User: The target is an Rrf2 family transcriptional regulator, or possibly one domain of it.

Target sequence: MRITTKGRYALRAVSQLAANYTDKPISIRELAEMEDLSPEFLEQIFYKLRKAGLINSTRGPGGGFSLNRPPEEISITEIFDAVGEGMNLAPCAVEGTNPCNHPGCITHSVWVKASDHLKEYFSNISIKDIVEANPVKV

Starting minibinder, 69 residues: SSEDELMELASRWYDAFEDDDVREQARLFREFRRARRRRGGDDEDDERMRAFERDMEKALREAARRARQ

Co-folded model of the target and the binder:
Amino acid sequence: MRITTKGRYALRAVSQLAANYTDKPISIRELAEMEDLSPEFLEQIFYKLRKAGLINSTRGPGGGFSLNRPPEEISITEIFDAVGEGMNLAPCAVEGTNPCNHPGCITHSVWVKASDHLKEYFSNISIKDIVEANPVKV
Amino acid sequence: SSEDELMELASRWYDAFEDDDVREQARLFREFRRARRRRGGDDEDDERMRAFERDMEKALREAARRARQ
């Protein structure tokens, strides 16, 4: 089990928007260059983030993307949820899905509780926390 | 949904790319291409998916070139 590129790249892209929160919107090309990411993959990520209401698009010259809320109000968990990044340590810990094929599994609650702790950890980290701990170099 | 499947495959492909796992990259590229073709269509969404598919294919060709050196 790992945090995949959709979650990690989404977090990197949103952190860049947060570092420039009071500035002009940032285009996908600018973000892709800043983070050395595929523009095509970043477009897919941003589609998900916009549908979740985390970012806004601005049309026309000087247009691009910006955060819909202040960075201190956006958690890592919200970003992961928006792009469909799972935080479950086992298949049986996934909410709203069938449990594993072993009825009465004595380890089920261990994975659920551990996955809940991981989700809580990420829910308590804002994008502002990330940017302040790791300032973007010029 | 078919859009979510393609996103998951793309994400797994970039995981393999970061791991320099060329065999897994090739496997996931074929899965992505198959899933995209099953979806069908020729609109803007399909063009985005084809552009992404070309990006994967380019990276695979570059990996094959490196292996011959």

What is the site like?

Reply: It is mostly helical. One stretch of the target carries basic Arg2, Lys6 and Arg8 alongside Thr4, Thr5 and Tyr9. Another includes Ser38, Glu40, Phe41, Glu43, Gln44, Ile45, Tyr47 and Lys48. All structures and binding outcomes here are computed rather than measured. The starting binder, our first incumbent, has no reliably predicted position on the target.

User: Does the Tyr14→Trp candidate retain less affinity than the incumbent?

Reply: Yes, it is predicted to retain less. The mutation enlarges an aromatic side chain in binder helix 1, but neither design docks reliably, so contacts cannot explain the drop.

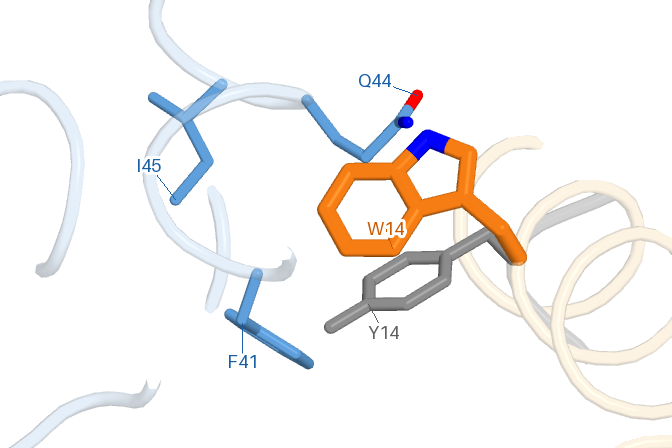
Tyr14→Trp near target Phe41, Gln44 and Ile45, with the old binder overlaid on the new pose, the old side chain gray, the new orange and target residues blue. Only one of the repeated predictions is pictured each time, with dashes for its possible hydrogen bonds; the discussion ignores those that don't recur across predictions.

User: Can I order Ser11→His without worrying about losing binding?

Reply: No, predicted binding drops. A bulky ring replaces a small hydroxyl side chain in helix 1, but there is no dependable pose to interpret. Ser11 stays.

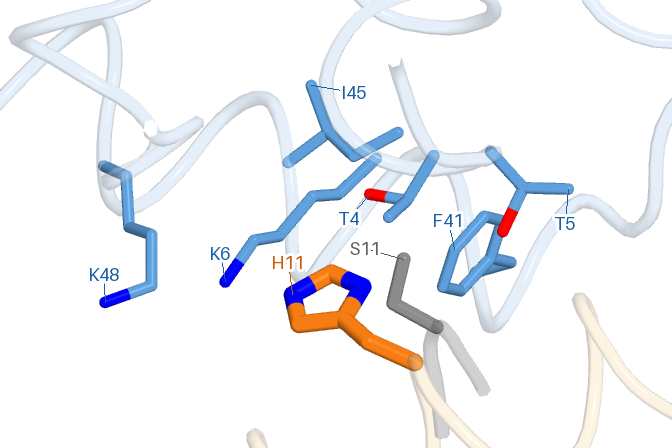
Ser11→His with target Thr4, Thr5, Lys6 and Phe41.

User: Say what Ala64→Arg does to the interaction.

Reply: Nothing notable is predicted. The mutation adds a positive charge to helix 3, docking remains uncertain, and the incumbent stays.

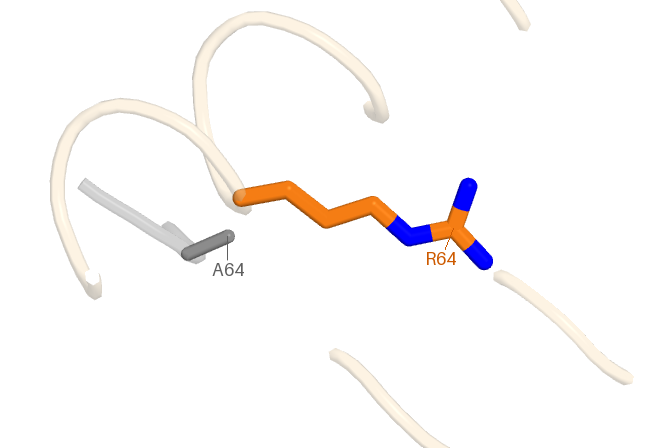
Ala64→Arg, with no target residue near enough to draw.

User: Claim: Tyr14→Trp/Asp43→Gly and the incumbent bind about equally. True or false?

Reply: False; the candidate is predicted to bind worse. It pairs the larger ring with a flexible glycine in a binder loop. Without a trustworthy pose, the cause is unclear.

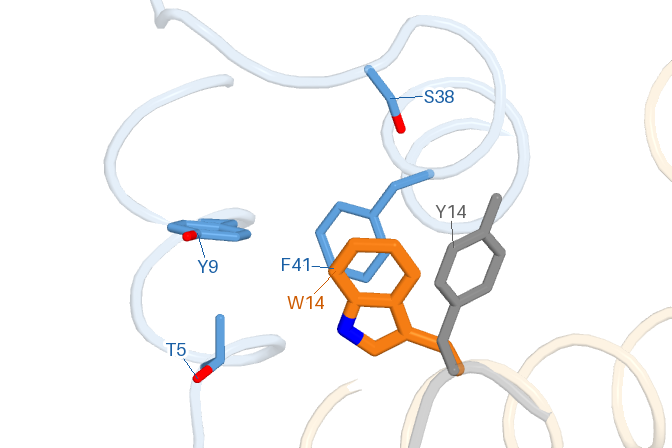
Tyr14→Trp, overlaid on the new pose, with target Thr5, Tyr9, Ser38 and Phe41.

User: Does Trp13→Phe/Tyr14→Trp/Phe52→Leu retain less affinity than the incumbent?

Reply: Yes, its computed affinity is lower. Two aromatics change size in helix 1 and helix 3 loses a ring, but placement is still too uncertain to suggest a reason.

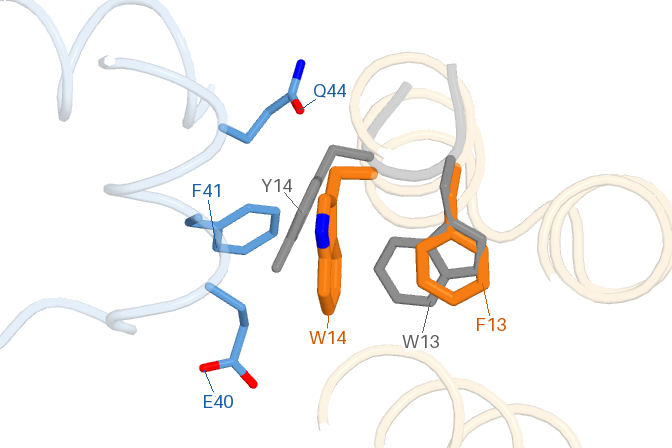
Tyr14→Trp and Trp13→Phe, overlaid on the new pose, with target Glu40, Phe41 and Gln44.

User: Can I order Asp20→Gly/Phe52→Leu without risking binding?

Reply: Yes, predicted binding improves greatly, and this becomes the incumbent. The binder now has a credible pose, with Leu52 in helix 3 resting against target Glu40 and Phe41. Gly20, in a loop, makes no lasting target contact. Leucine may fit beside the target's ring better than phenylalanine, while glycine may let the loop turn more easily. Neither earns the credit alone, and Leu52 also appears in the previous, weaker candidate.

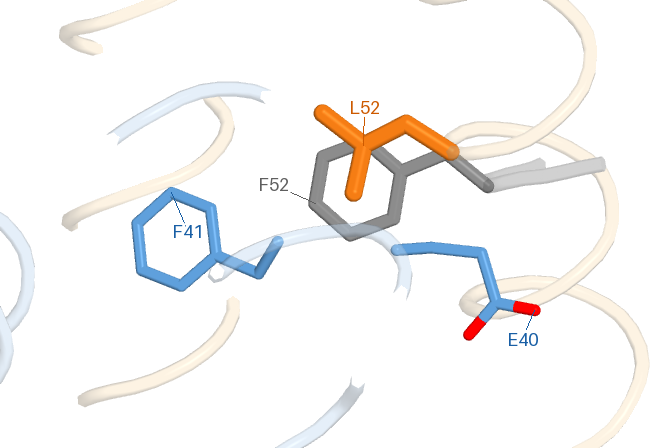
Phe52→Leu with target Glu40 and Phe41.

User: Say what Phe17→His does to the interaction.

Reply: It tightens the modelled interaction and is carried forward. This helix 1 position becomes more polar, but neither side chain touches the target consistently, and binder Tyr14 loses its packing against target Tyr9. The contacts do not explain the gain.

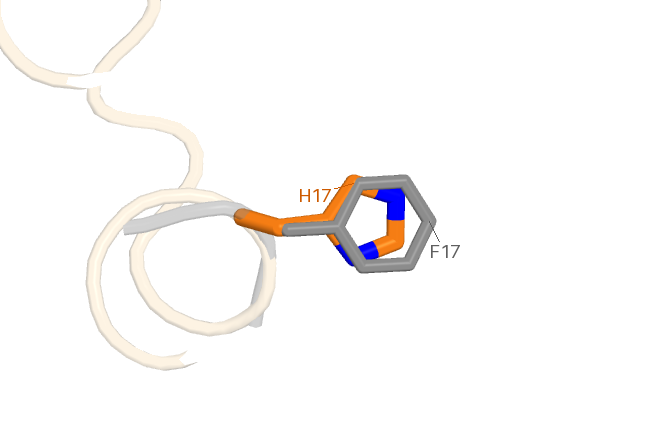
Phe17→His, with no target residue within drawing range.

User: True or false: Tyr14→Trp/Asp43→Gly/Glu47→Ala binds about as well as the incumbent.

Reply: False; it is expected to bind worse. Binder Tyr14 lies against target Thr5, Ser38 and Phe41 and hydrogen-bonds to Ser38. Tryptophan keeps the packing but loses that bond, suggesting the hydroxyl matters. Binder Asp15 also loses its bond to the target's Thr5 backbone, and binder Glu3 leaves target Lys48. Binder positions 43 and 47 make no steady contact before or after, though they could act indirectly.

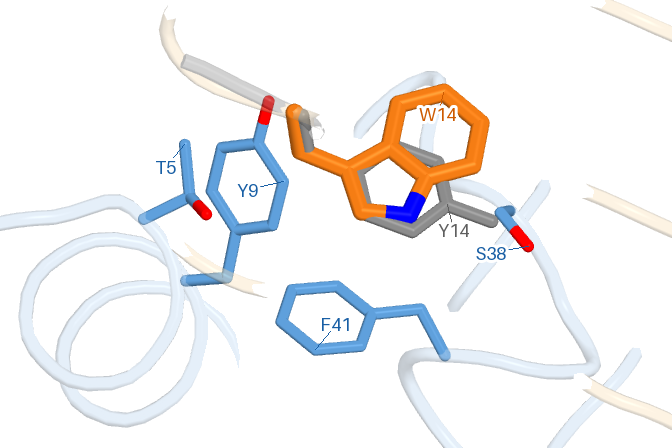
Tyr14→Trp with target Thr5, Tyr9, Ser38 and Phe41.

User: Does Tyr14→Phe/Glu18→Arg/Asp45→Arg retain less affinity?

Reply: Yes, far less in the prediction. Glu18 in helix 1 forms a salt bridge with target Arg8. Arginine keeps a hydrogen bond to target Tyr9 but brings positive charge near target Arg8 and Arg12, probably causing repulsion. Phe14 keeps its packing but cannot bond to target Ser38. In helix 3, Asp45 only grazes target Tyr47, whereas Arg45 packs against it and bonds to target Gln44, evidently without compensating. Binder Met7 and Ser11 lose contacts too.

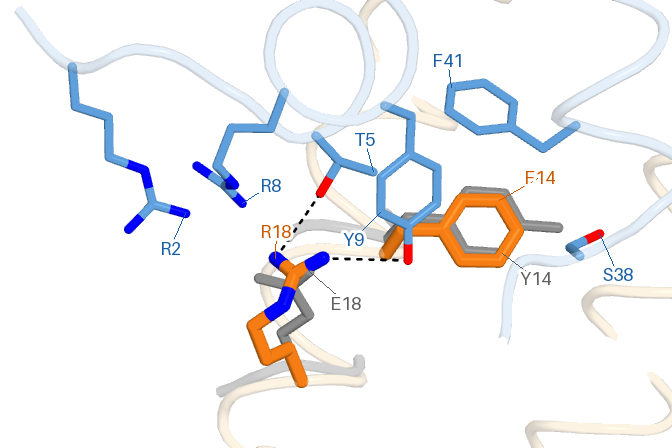
Tyr14→Phe and Glu18→Arg with target Arg8, Tyr9, Ser38 and Phe41.

User: Can I order Glu3→Arg/Glu18→Tyr/Ala51→Val without losing binding?

Reply: No, predicted binding falls sharply, and the pose becomes unreliable. In the incumbent, Glu3 in helix 1 leans on target Lys48, Glu18 pairs with target Arg8, and Ala51 in helix 3 brushes target Glu40. Removing acids that face basic residues is a plausible cause, though no mutation is isolated.

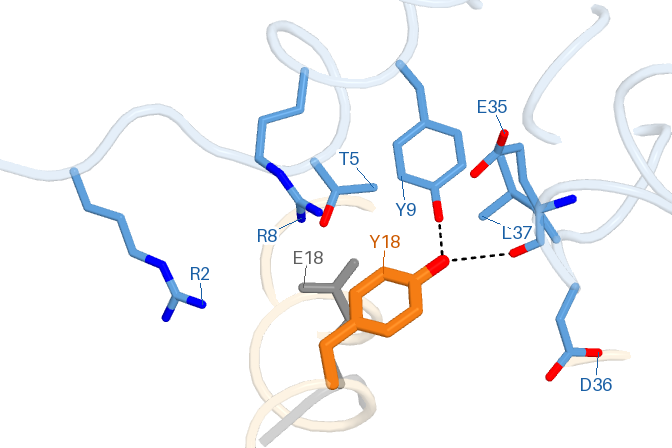
Glu18→Tyr with target Arg2, Thr5, Arg8 and Tyr9.

User: What does Tyr14→Phe/Arg61→Glu do to the interaction?

Reply: It greatly loosens the predicted interaction, leaving no dependable pose. Phenylalanine lacks the hydroxyl that bonds to target Ser38, which may contribute. Arg61 in helix 3 has no steady target contact, but reversing its charge could also matter.

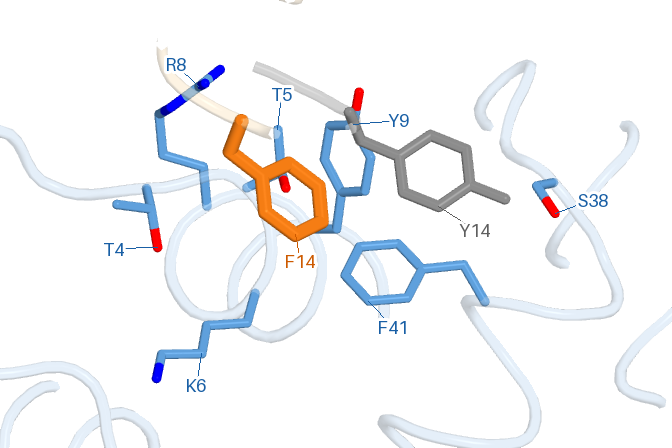
Tyr14→Phe, overlaid on the incumbent's pose, with target Thr5, Tyr9, Ser38 and Phe41.

User: Claim: Ala64→Arg, made on the present incumbent, leaves binding about equal. True or false?

Reply: True, the predictions are about equal. Neither side chain engages the target, which fits the neutral result. Binder Arg48 gains packing against target Gln44, but the incumbent stays.

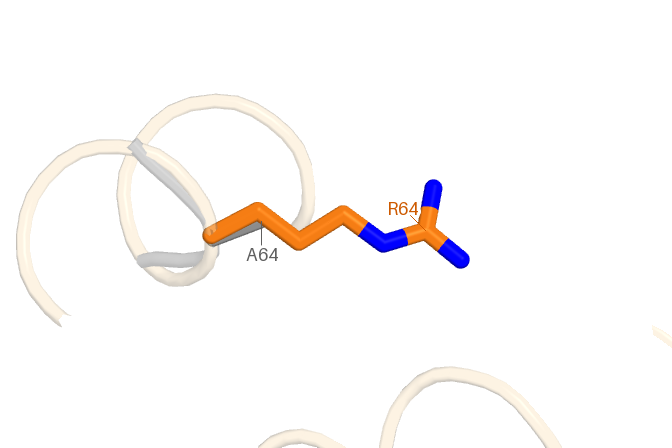
Ala64→Arg, with no target residue close enough to show.

User: Does Trp13→Phe retain less affinity than the incumbent?

Reply: No, its computed affinity is about the same. Neither ring makes lasting target contact from this helix 1 position. Binder Glu3 loses its packing against target Lys48 at no apparent cost. Trp13 stays.

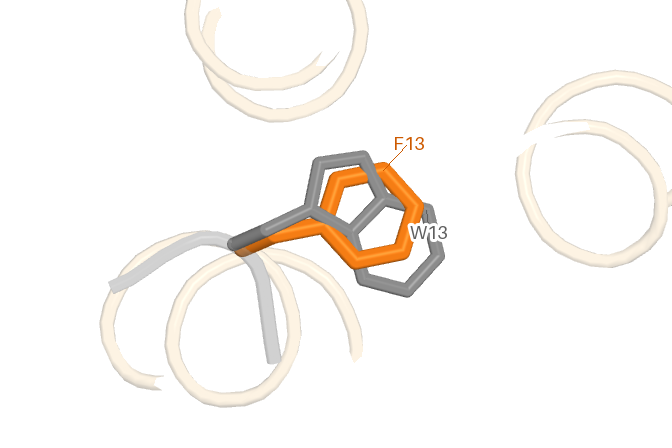
Trp13→Phe, with no target residue near enough to draw.

User: Can I order Asp4→Ala/Arg48→Lys without worrying about binding?

Reply: No, binding is expected to drop. Alanine removes the salt bridge between Asp4 in helix 1 and target Lys48. In helix 3, binder Arg48 bonds to target Gln44 and lies against Tyr47; its lysine replacement instead packs and forms a salt bridge with target Glu43. That new pairing seems not to repay the losses, which also include binder Glu3's packing. Either mutation could be responsible.

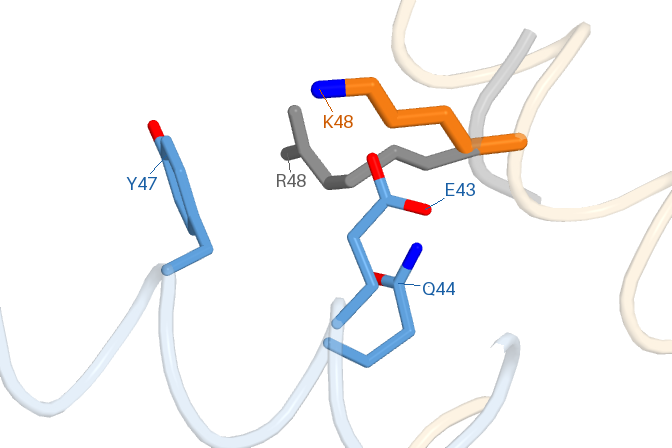
Binder Arg48→Lys with target Glu43, Gln44 and Tyr47.

User: Say what Glu18→Met/Met49→His does to the interaction.

Reply: It loosens the modelled interaction. Met18 touches target Arg8 but gives up glutamate's salt bridge to it and the hydrogen bond and packing with target Tyr9, again suggesting an acid suits this spot. In helix 3, Met49 packs against target Gln44, which histidine hardly reaches. Among other shifts, binder Met7 loses target Phe41 and gains Val83, and binder Asp15 loses its bridge to target Arg2.

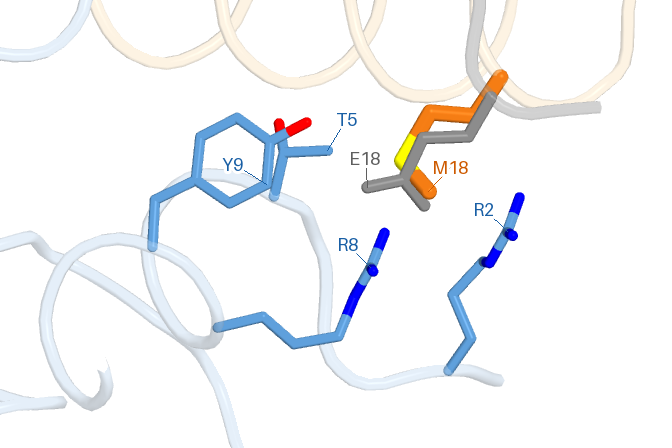
Glu18→Met with target Arg2, Thr5, Arg8 and Tyr9.

User: Claim: Asp45→Ser/Glu47→Ala/Met49→Asn and the incumbent bind about equally. True or false?

Reply: False; the candidate is predicted to bind better and becomes the incumbent. All three mutations lie in helix 3. Asn49 replaces methionine's packing against target Gln44 with a hydrogen bond, a natural match between amides. Binder Leu52 gains packing against that glutamine, while binder Arg48 loses its bond to it and Glu3 leaves target Lys48. Ser45 gives up a glancing contact with target Tyr47, and binder position 47 stays uninvolved. The new bond may help, as may shedding negative charge from the helix facing target Glu40 and Glu43, but the effects cannot be separated.

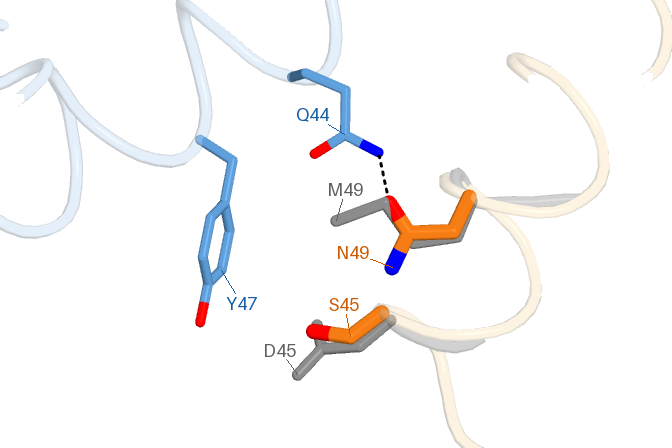
Met49→Asn and Asp45→Ser with target Gln44 and Tyr47.

User: Which design is best overall, and what does this target want from a binder?

Reply: The best carries Phe17→His/Asp20→Gly/Asp45→Ser/Glu47→Ala/Met49→Asn/Phe52→Leu. It is predicted to bind far better than the start, with a confidently modelled interface.

Its sequence: SSEDELMELASRWYDAHEDGDVREQARLFREFRRARRRRGGDDESDARNRALERDMEKALREAARRARQ

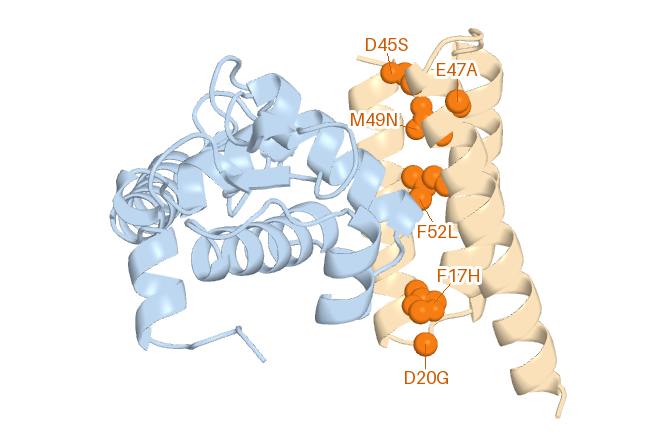
The whole final complex, with the target pale blue, the binder pale orange and side chains that differ from the start as orange spheres.

The predictions favor an acidic helix 1 facing the target's basic residues: binder Asp4 pairs with target Lys48, Glu8 with Lys6, Asp15 with Arg2 and Arg8, Glu18 with Arg8, and Asp19 with Arg2. Between these, nonpolar Met7 and Ala10 cover target Phe41, with Met7 also reaching Ile45. Small, polar Ser11 bonds to target Thr4 and Thr5, while Tyr14 offers a ring to target Phe41 and a hydroxyl to Ser38.

On helix 3, they favor Arg48 lying along target Glu43 and Tyr47, an amide at 49 for target Gln44, and leucine at 52 against target Glu40, Phe41 and Gln44. Binder Asp55 bonds to target Ser38, although it sits near the like charge of Glu40. Binder His17 and Gly20 are retained despite lacking steady target contacts.

The predictions disfavor histidine at binder position 11, tryptophan or phenylalanine at 14, losing the acid at 18, and Asp4→Ala/Arg48→Lys. Most of these preferences come from combined mutations or modelled contacts, so each residue's share remains an inference.